The starting design was a helical minibinder of 74 residues, modelled against an SF0329 family protein from Stomatobaculum. All structures and outcomes described here were computed, and none was measured experimentally.

Target sequence: MSWSGMRSKLENEYLAASLRGHIQYYATSYSKSPDHEGRAAIRFDGKEIIAGCYYNNWLKAELFPRDARYERRMKEEMAFTDDTAVQLGVFDQRSFYEAFSIFDNQSIEESLSSENMLVRIFAILDRRVGKRRLEKIRREIEGEEKTFCEFFAIRAAAEGLRAERRGEE

Starting binder: PSKEFIEYLLDMVEDDVEQMDDKEEAEEIKKAIAVLKKHADNPELQEKLVEAMKTDNLEDIVEVVKELAEKFGQ

Predicted structure:
């Protein structure tokens, strides 16, 4: 499936009506990359809530070569496979496409309980998850990843869920 | 980091910038990138660009690119 097809499904088919025009999915394919790898992001009202690219994550892990032509160094670094970057828990375009494929090929219930955080994020932004389900998820959200909770809060606010905030000043 | 590696990083930023909604800003940033490519062997530029790339934040990366371009755009 093409990027434009995937973006259209996420933004127009799956996205809750309350979030339309507020959530955008962003991906770049790097023209100099032999694998067309690039960057992915999810934006809320223009702000990138989560973002990453394969090579920036390699830079953070200090796996990326410093002084060589990219292609030659990639061959040497591919002793540390793409799996090495994923094992370090980094987000990138590949992770995004893989999560979408999982999400698009299973039930919303399976997506809500997925081990993959991006799949769970797609699910809580999805129109098939209504207010009743969101209230139930809110009671069970303790211990979830910070980024997942951030997207949950965005969705809950868009749906007008009354948070029971007691005495927070 | 080598001059070639820095030029590669700047090409990545340029590709990201081409996807921006604000085309006027995108063109400004592309001009800044062209300036930086002329100085890609400068150690200070190299260090600052690599650190910006590690943030995973396009807005922060673009801000650093603009700041460096002003410094080296003499």
């Amino acid at each position: 499936m093409s990027w434009s097809g995937m973006r259209s499904k996420l933004e127009n088919e799956y996205l809750a009506a309350s979030l339309r025009g507020h959530i955008q999915y962003y991906a770049t394919s790097y023209s100099k990359s032999p694998d067309h790898e690039g960057r992915a992001a999810i934006r809320f009202d223009g702000k990138e809530i989560i973002a990453g690219c394969y090579y920036n994550n390699w830079l953070k892990a200090e796996l990326f070569p410093r002084d060589a032509r990219y292609e030659r160094r990639m061959k040497e670094e591919m002793a540390f496979t793409d799996d090495t970057a994923v094992q370090l828990g980094v987000f990138d375009q590949r992770s995004f496409y893989e999560a979408f494929s999982i999400f698009d090929n299973q039930s919303i219930e399976e997506s809500l309980s997925s081990e993959n955080m991006l799949v769970r994020i797609f699910a809580i932004l999805d129109r098939r998850v209504g207010k009743r389900r969101l209230e139930k998820i809110r009671r069970e959200i303790e211990g979830e990843e910070k980024t997942f909770c951030e997207f949950f809060a965005i969705r809950a606010a868009a749906e007008g869920l009354r948070a029971e905030r007691r005495g927070e000043e | 980091p080598s001059k070639e590696f820095i030029e590669y990083l700047l090409d990545m930023v340029e590709d990201d910038v081409e996807q921006m909604d604000d085309k006027e800003e995108a063109e400004e940033i592309k001009k800044a990138i062209a300036v930086l490519k002329k100085h890609a062997d400068n150690p200070e530029l190299q260090e600052k660009l690599v650190e910006a790339m590690k943030t995973d934040n396009l807005e922060d990366i673009v801000e650093v690119v603009k700041e460096l371009a002003e410094k080296f755009g003499q």

Binder helix 1 lay along a target strand and the loop after it. Its D15, D16 and Q19 met the stretch containing target T28, Y30 and S31, while M12 rested against target Y30 and Y55. Binder Y8 and D11 touched target K32, and binder F5 reached target L59, F64 and R66. From helix 3 and the following loop, binder M53, K54 and D56 engaged the area around target R39, N56, L59 and K60.

Each trial mutated the parent, meaning the best design up to that point. Residues belong to the binder unless marked as the target's.

## Trial 1: K54L

K54L was predicted to stabilize the complex and was carried forward. In helix 3, both side chains lay against target L59 and K60. Leucine may have suited this spot by offering a nonpolar surface without placing a positive charge beside the target lysine. Elsewhere, salt bridges appeared from D21 to target R7 and from E59 to target R43, although E59 also came near the like charge of target E48.

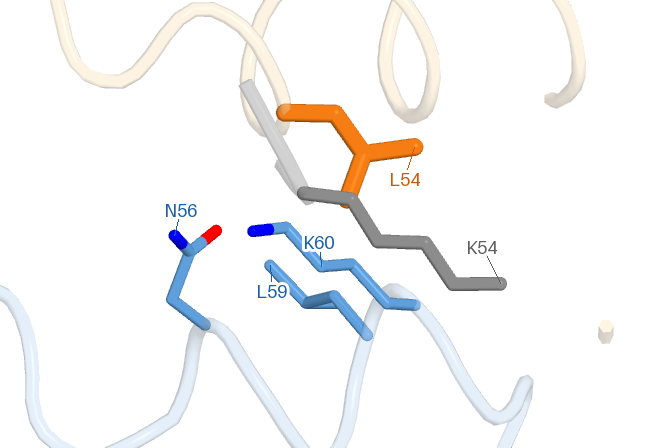
K54L beside target N56, L59 and K60, with the old side chain gray, the new one orange and target residues blue. These views use one predicted model apiece and draw its polar contacts as dashes; the discussion ignores those that don't recur across predictions.

## Trial 2: D16P+D21T+D56N

D16P+D21T+D56N ranked far lower and was discarded. The binder could not be placed reliably, leaving no new contacts to interpret. In the parent, D16 hydrogen-bonded to target T28 and Y30, D21 paired with target R7, and D56 bonded to target R39 and N56. Proline could have both removed hydrogen bonds and distorted helix 1, but its effect was not isolated.

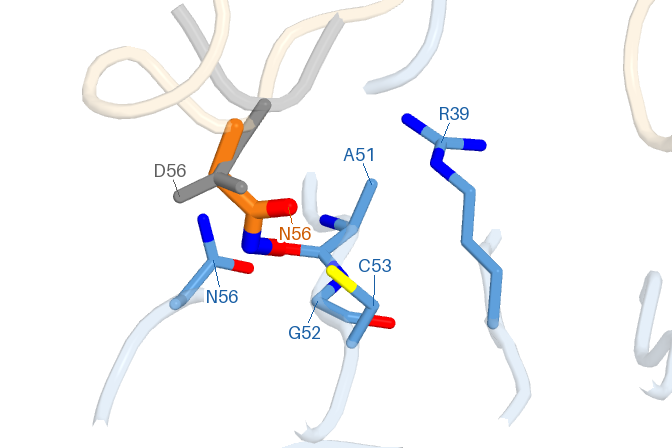
D56N with target R39, A51, G52, C53 and N56.

## Trial 3: E59D

The predicted effect of E59D was positive, making this the new parent. The shorter acid in helix 4 kept the salt bridge to target R43 and no longer sat close to target E48. Relief of charge repulsion is a plausible explanation.

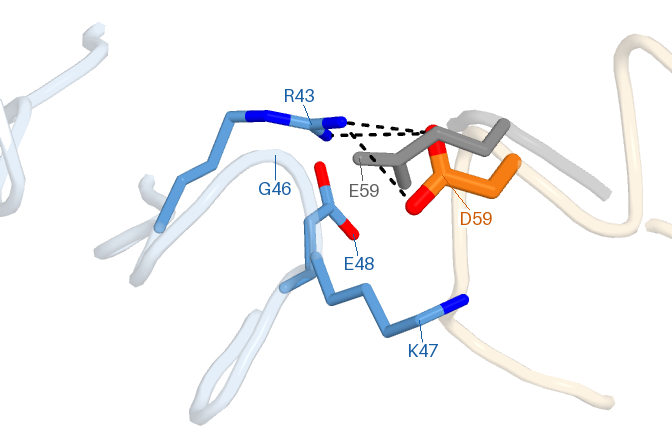
E59D near target R43, G46, K47 and E48.

## Trial 4: D56I

D56I was predicted to improve binding and was kept. This loop position gave up a hydrogen bond to target N56 and a salt bridge to target K60, but retained its backbone bond to target R39. Isoleucine nestled against target A51 and N56, and D59 gained a hydrogen bond to the backbone of target E48. Burying a charge means stripping away its water, so nonpolar packing may have been the better bargain.

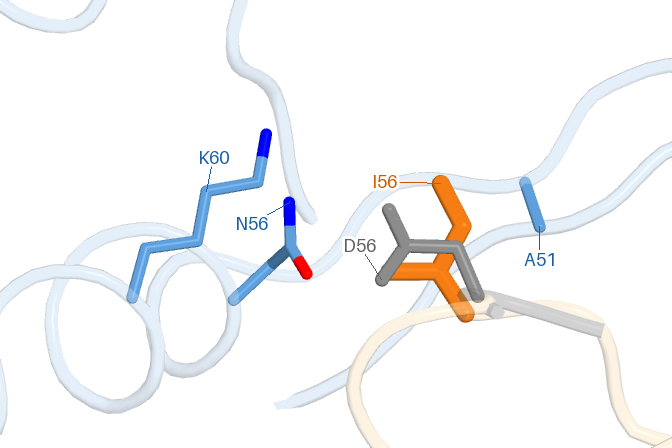
D56I alongside target A51, N56 and K60.

## Trial 5: Q19E+I56G+D59Q

With Q19E+I56G+D59Q, the design was expected to be a much weaker binder, and the parent stayed. Q19 had rested on target T28, which E19 only grazed. Glycine preserved the backbone bond to target R39 but lost isoleucine's packing, while Q59 touched target R43 without a salt bridge. Any of these losses could have contributed.

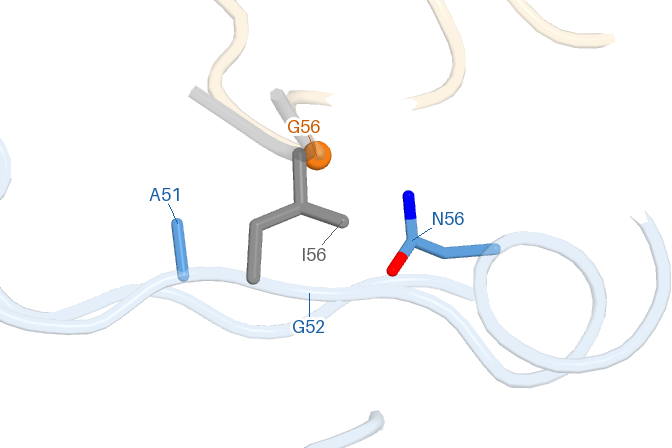
I56G with target A51, G52 and N56.

## Trial 6: F5Y+M53N+I56E

F5Y+M53N+I56E was predicted to destabilize the complex greatly and was dropped. Position 5 shifted from target L59 and F64 to target Y55, position 56 lost its packing, and L54 left target L59. A new hydrogen bond from N53 to target N56 and a salt bridge from E56 to target K60 apparently could not compensate.

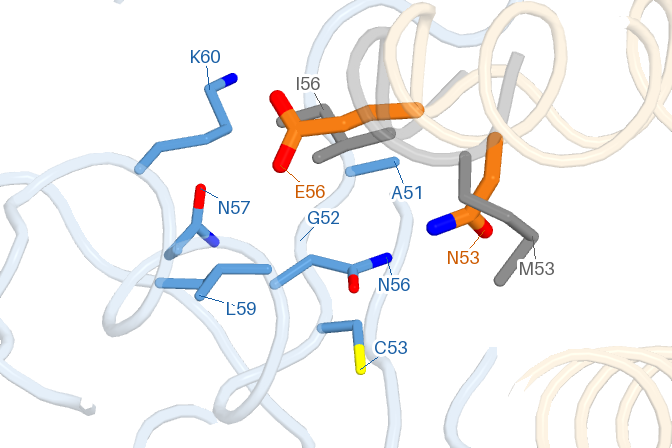
I56E and M53N near target A51, N56, L59 and K60.

## Trial 7: Y8Q

Y8Q left the ranking essentially unchanged and was not adopted. Tyrosine had leaned on target K32, whereas glutamine found no lasting partner, and F5 also lost touch with target F64. Those contacts therefore seemed dispensable in this parent.

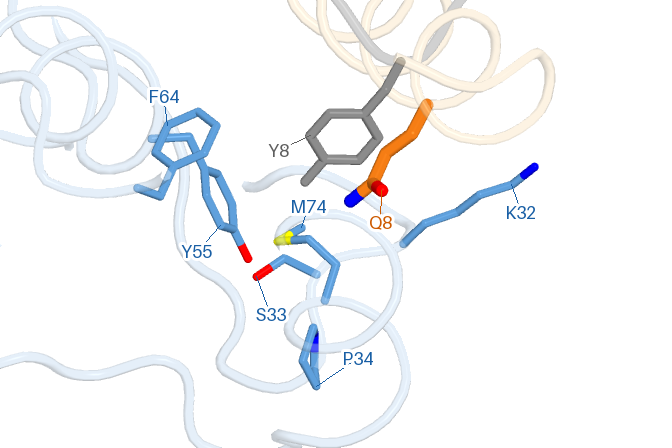
Y8Q with target K32, Y55, F64 and nearby residues.

## Trial 8: Y8F

The predicted effect of Y8F was neutral, so the parent was retained. Removing the hydroxyl preserved the ring's contact with target K32 and added one with target Y55. Together with Y8Q, this suggested a tolerant position.

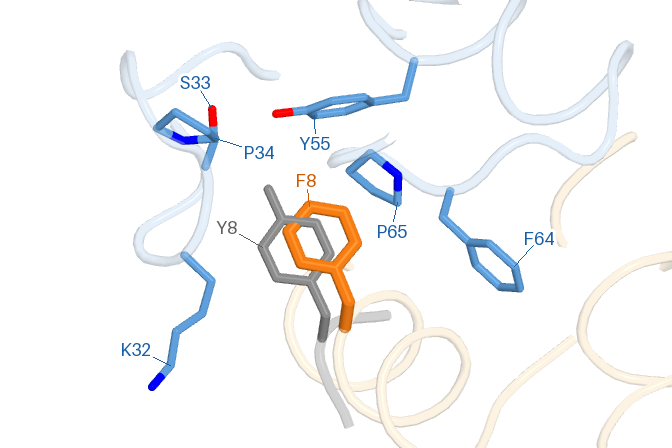
Y8F beside target K32, P34, Y55 and F64.

## Trial 9: M12W+D15T+L54S

M12W+D15T+L54S was predicted to impair binding severely and was rejected. No trustworthy arrangement of the complex emerged. Tryptophan may have been too bulky for methionine's place against target Y30 and Y55, threonine may have missed aspartate's bonds to target S31, and serine offered little surface for target L59 and K60. The trial could not separate these possibilities.

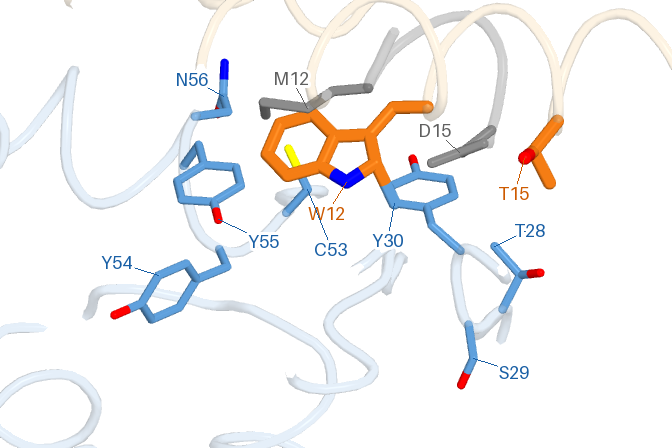
M12W and D15T with target T28, Y30, Y55 and their neighbours.

## Trial 10: L9W+M12I+I56V

The L9W+M12I+I56V design ranked much lower and was set aside. W9 made fuller contact with target L59 than leucine had, and V56 kept isoleucine's partners while adding target G52. I12 still touched target Y30 but no longer reached target Y55. That loss, or the bulk of tryptophan, may have mattered, though the contacts hardly explain so large a drop.

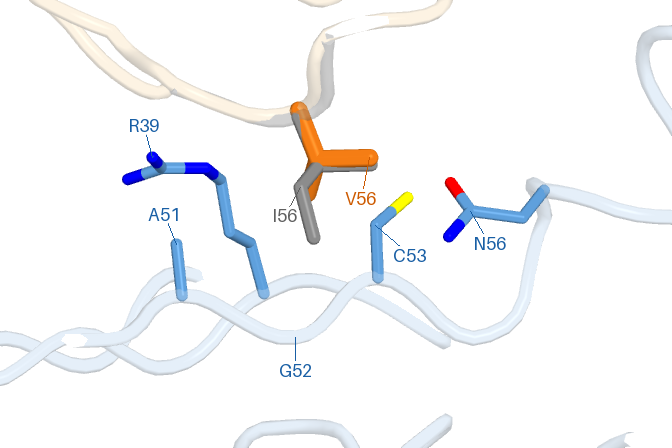
I56V among target R39, A51, G52, C53 and N56.

## Trial 11: Y8F+D15E+M20L

Y8F+D15E+M20L was expected to give a stronger binder, and all three mutations entered the parent. F8 again reached target Y55, E15 preserved aspartate's contacts with target Y30 and S31, and loop residue L20 met target R43 where methionine had lacked a regular partner. V50 gained contact with target F64 and N57 bonded to the backbone of target E48, while D16 and Q19 stopped packing against target T28. Since Y8F alone had been neutral, the benefit probably involved the other mutations or the combination.

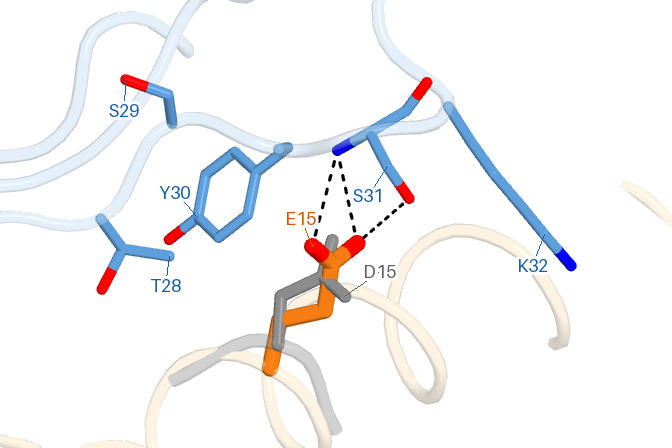
D15E along the target stretch from T28 to K32.

## Trial 12: P1A+L20F+L58H

P1A+L20F+L58H had a negative predicted effect and was not kept. Position 1 had little contact before or after, and H58 maintained the backbone bond to target E48. Position 20 exchanged target R43 for target Y26 and R39, and D21 lost its hydrogen bond to target Y26, perhaps displaced by the ring. The recent V50 and N57 contacts also vanished, although Q19 gained bonds to target A27 and T28.

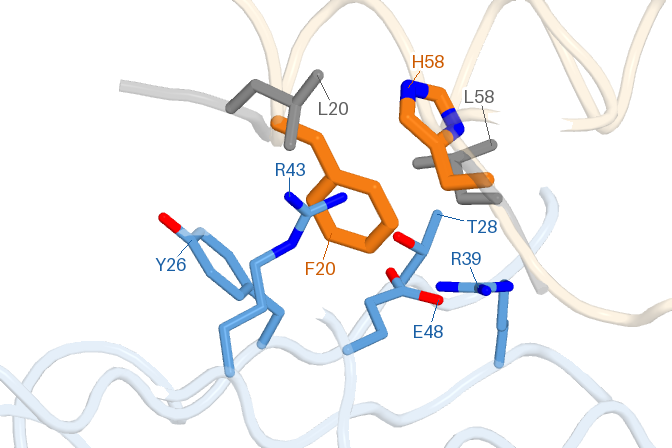
L58H and L20F with target Y26, T28, R39, R43 and E48.

## Trial 13: L9V+L54K+D59N

L9V+L54K+D59N ranked higher and became the parent. V9 only brushed target L59, while M53 settled against it. The restored K54 formed a salt bridge with target E62, a partner it had lacked at the start, which may explain why lysine was now acceptable. N59 gave up the salt bridge to target R43 but bonded to the backbone of target G46 as well as E48. L20 left target R43, and V50 left target F64. No single mutation could be credited.

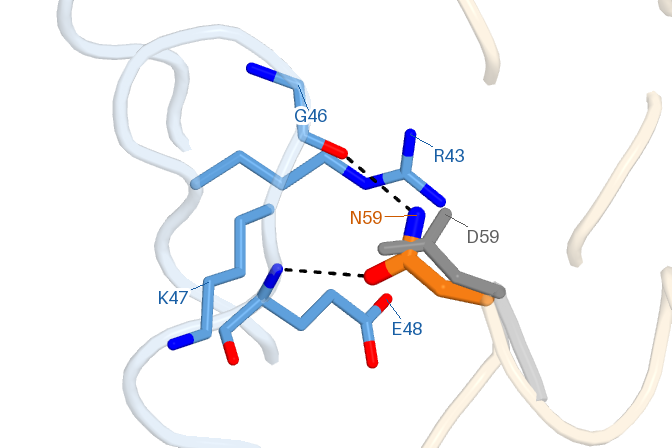
D59N beside target R43, G46, K47 and E48.

## Trial 14: L58K

L58K was predicted to destabilize the complex sharply and was discarded. Leucine, in helix 4, had bonded to target E48 through its backbone, which lysine could in principle also do, yet the model found no dependable placement. Repulsion from target R39 and R43, or disturbed packing within the binder, might have been responsible.

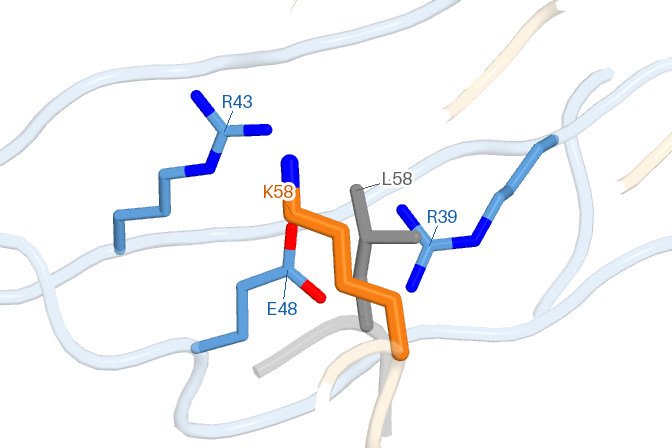
L58K near target R39, R43 and E48.

## Trial 15: E15D

E15D ranked about level with the parent, so glutamate stayed. Either acid lay against target Y30 and hydrogen-bonded to the side chain and backbone of target S31, suggesting that length mattered little. D11 lost its salt bridge to target K32 at no evident cost.

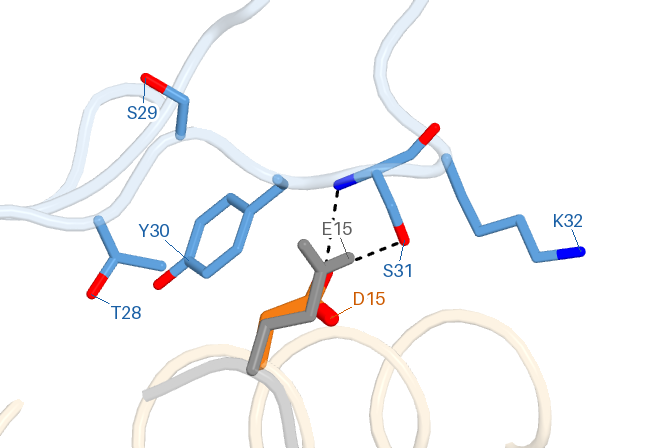
E15D with target T28, S29, Y30, S31 and K32.

## Trial 16: Q19E

Q19E was predicted to impair binding greatly and was rejected. The side chain moved from target T28 to target Y26. D16 lost its hydrogen bond to target T28, L20 left target Y26, and D21 parted from target R7. New contacts from D16 to target R39 and from K54 to target L59 did not make up for this. Another negative charge near E15, D16 and D21 may have unsettled the whole segment.

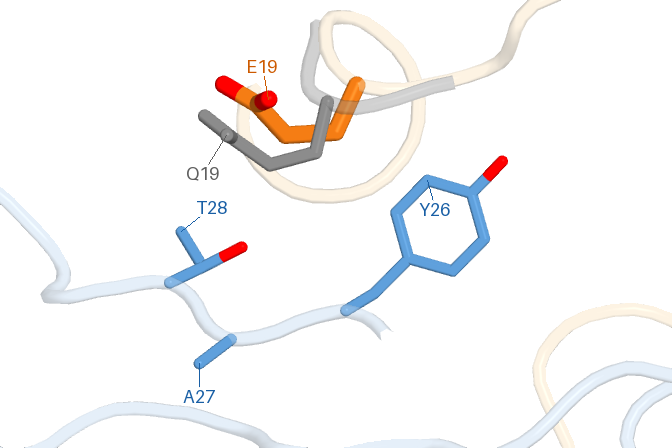
Q19E beside target Y26, A27 and T28.

## The resulting design

The best design came from trial 13 and ranked far higher than the start. It carried Y8F+L9V+D15E+M20L+D56I+E59N, with position 54 back at lysine.

Final binder: PSKEFIEFVLDMVEEDVEQLDDKEEAEEIKKAIAVLKKHADNPELQEKLVEAMKTINLNDIVEVVKELAEKFGQ

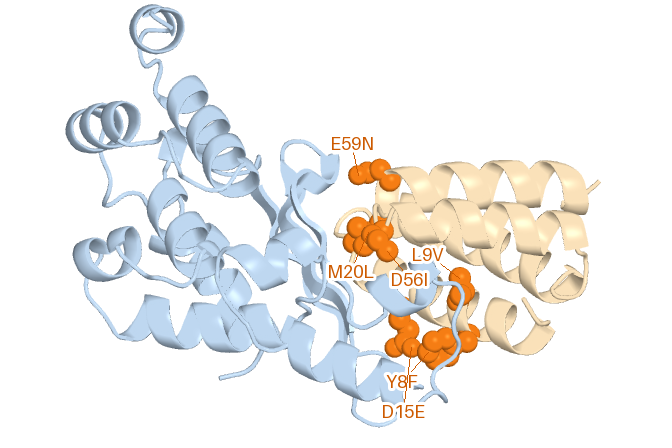
The final complex, with the target pale blue, the binder pale orange and side chains that differ from the start as orange spheres.

## What the predictions favor

Along helix 1, the predictions favored methionine at 12 against target Y30 and Y55, either acid at 15 for target S31, and aspartate at 16 for target T28 and Y30, though 12 and 16 were changed only in combinations. Neutral glutamine at 19 had direct support, while position 8 was tolerant. In the following loop, the best design placed leucine at 20 against target Y26 and aspartate at 21 by target R7.

Across the rest of the interface, the predictions favored isoleucine at 56 against target A51 and N56, leucine at 58, and a short aspartate or asparagine at 59 near the backbone of target E48. Position 54 accommodated leucine, or lysine paired with target E62.

The clearest things to avoid were an acid at 19 and lysine at 58. Proline at 16, tryptophan or isoleucine at 12, and glycine or glutamate at 56 were also suspect, though each appeared only alongside other mutations.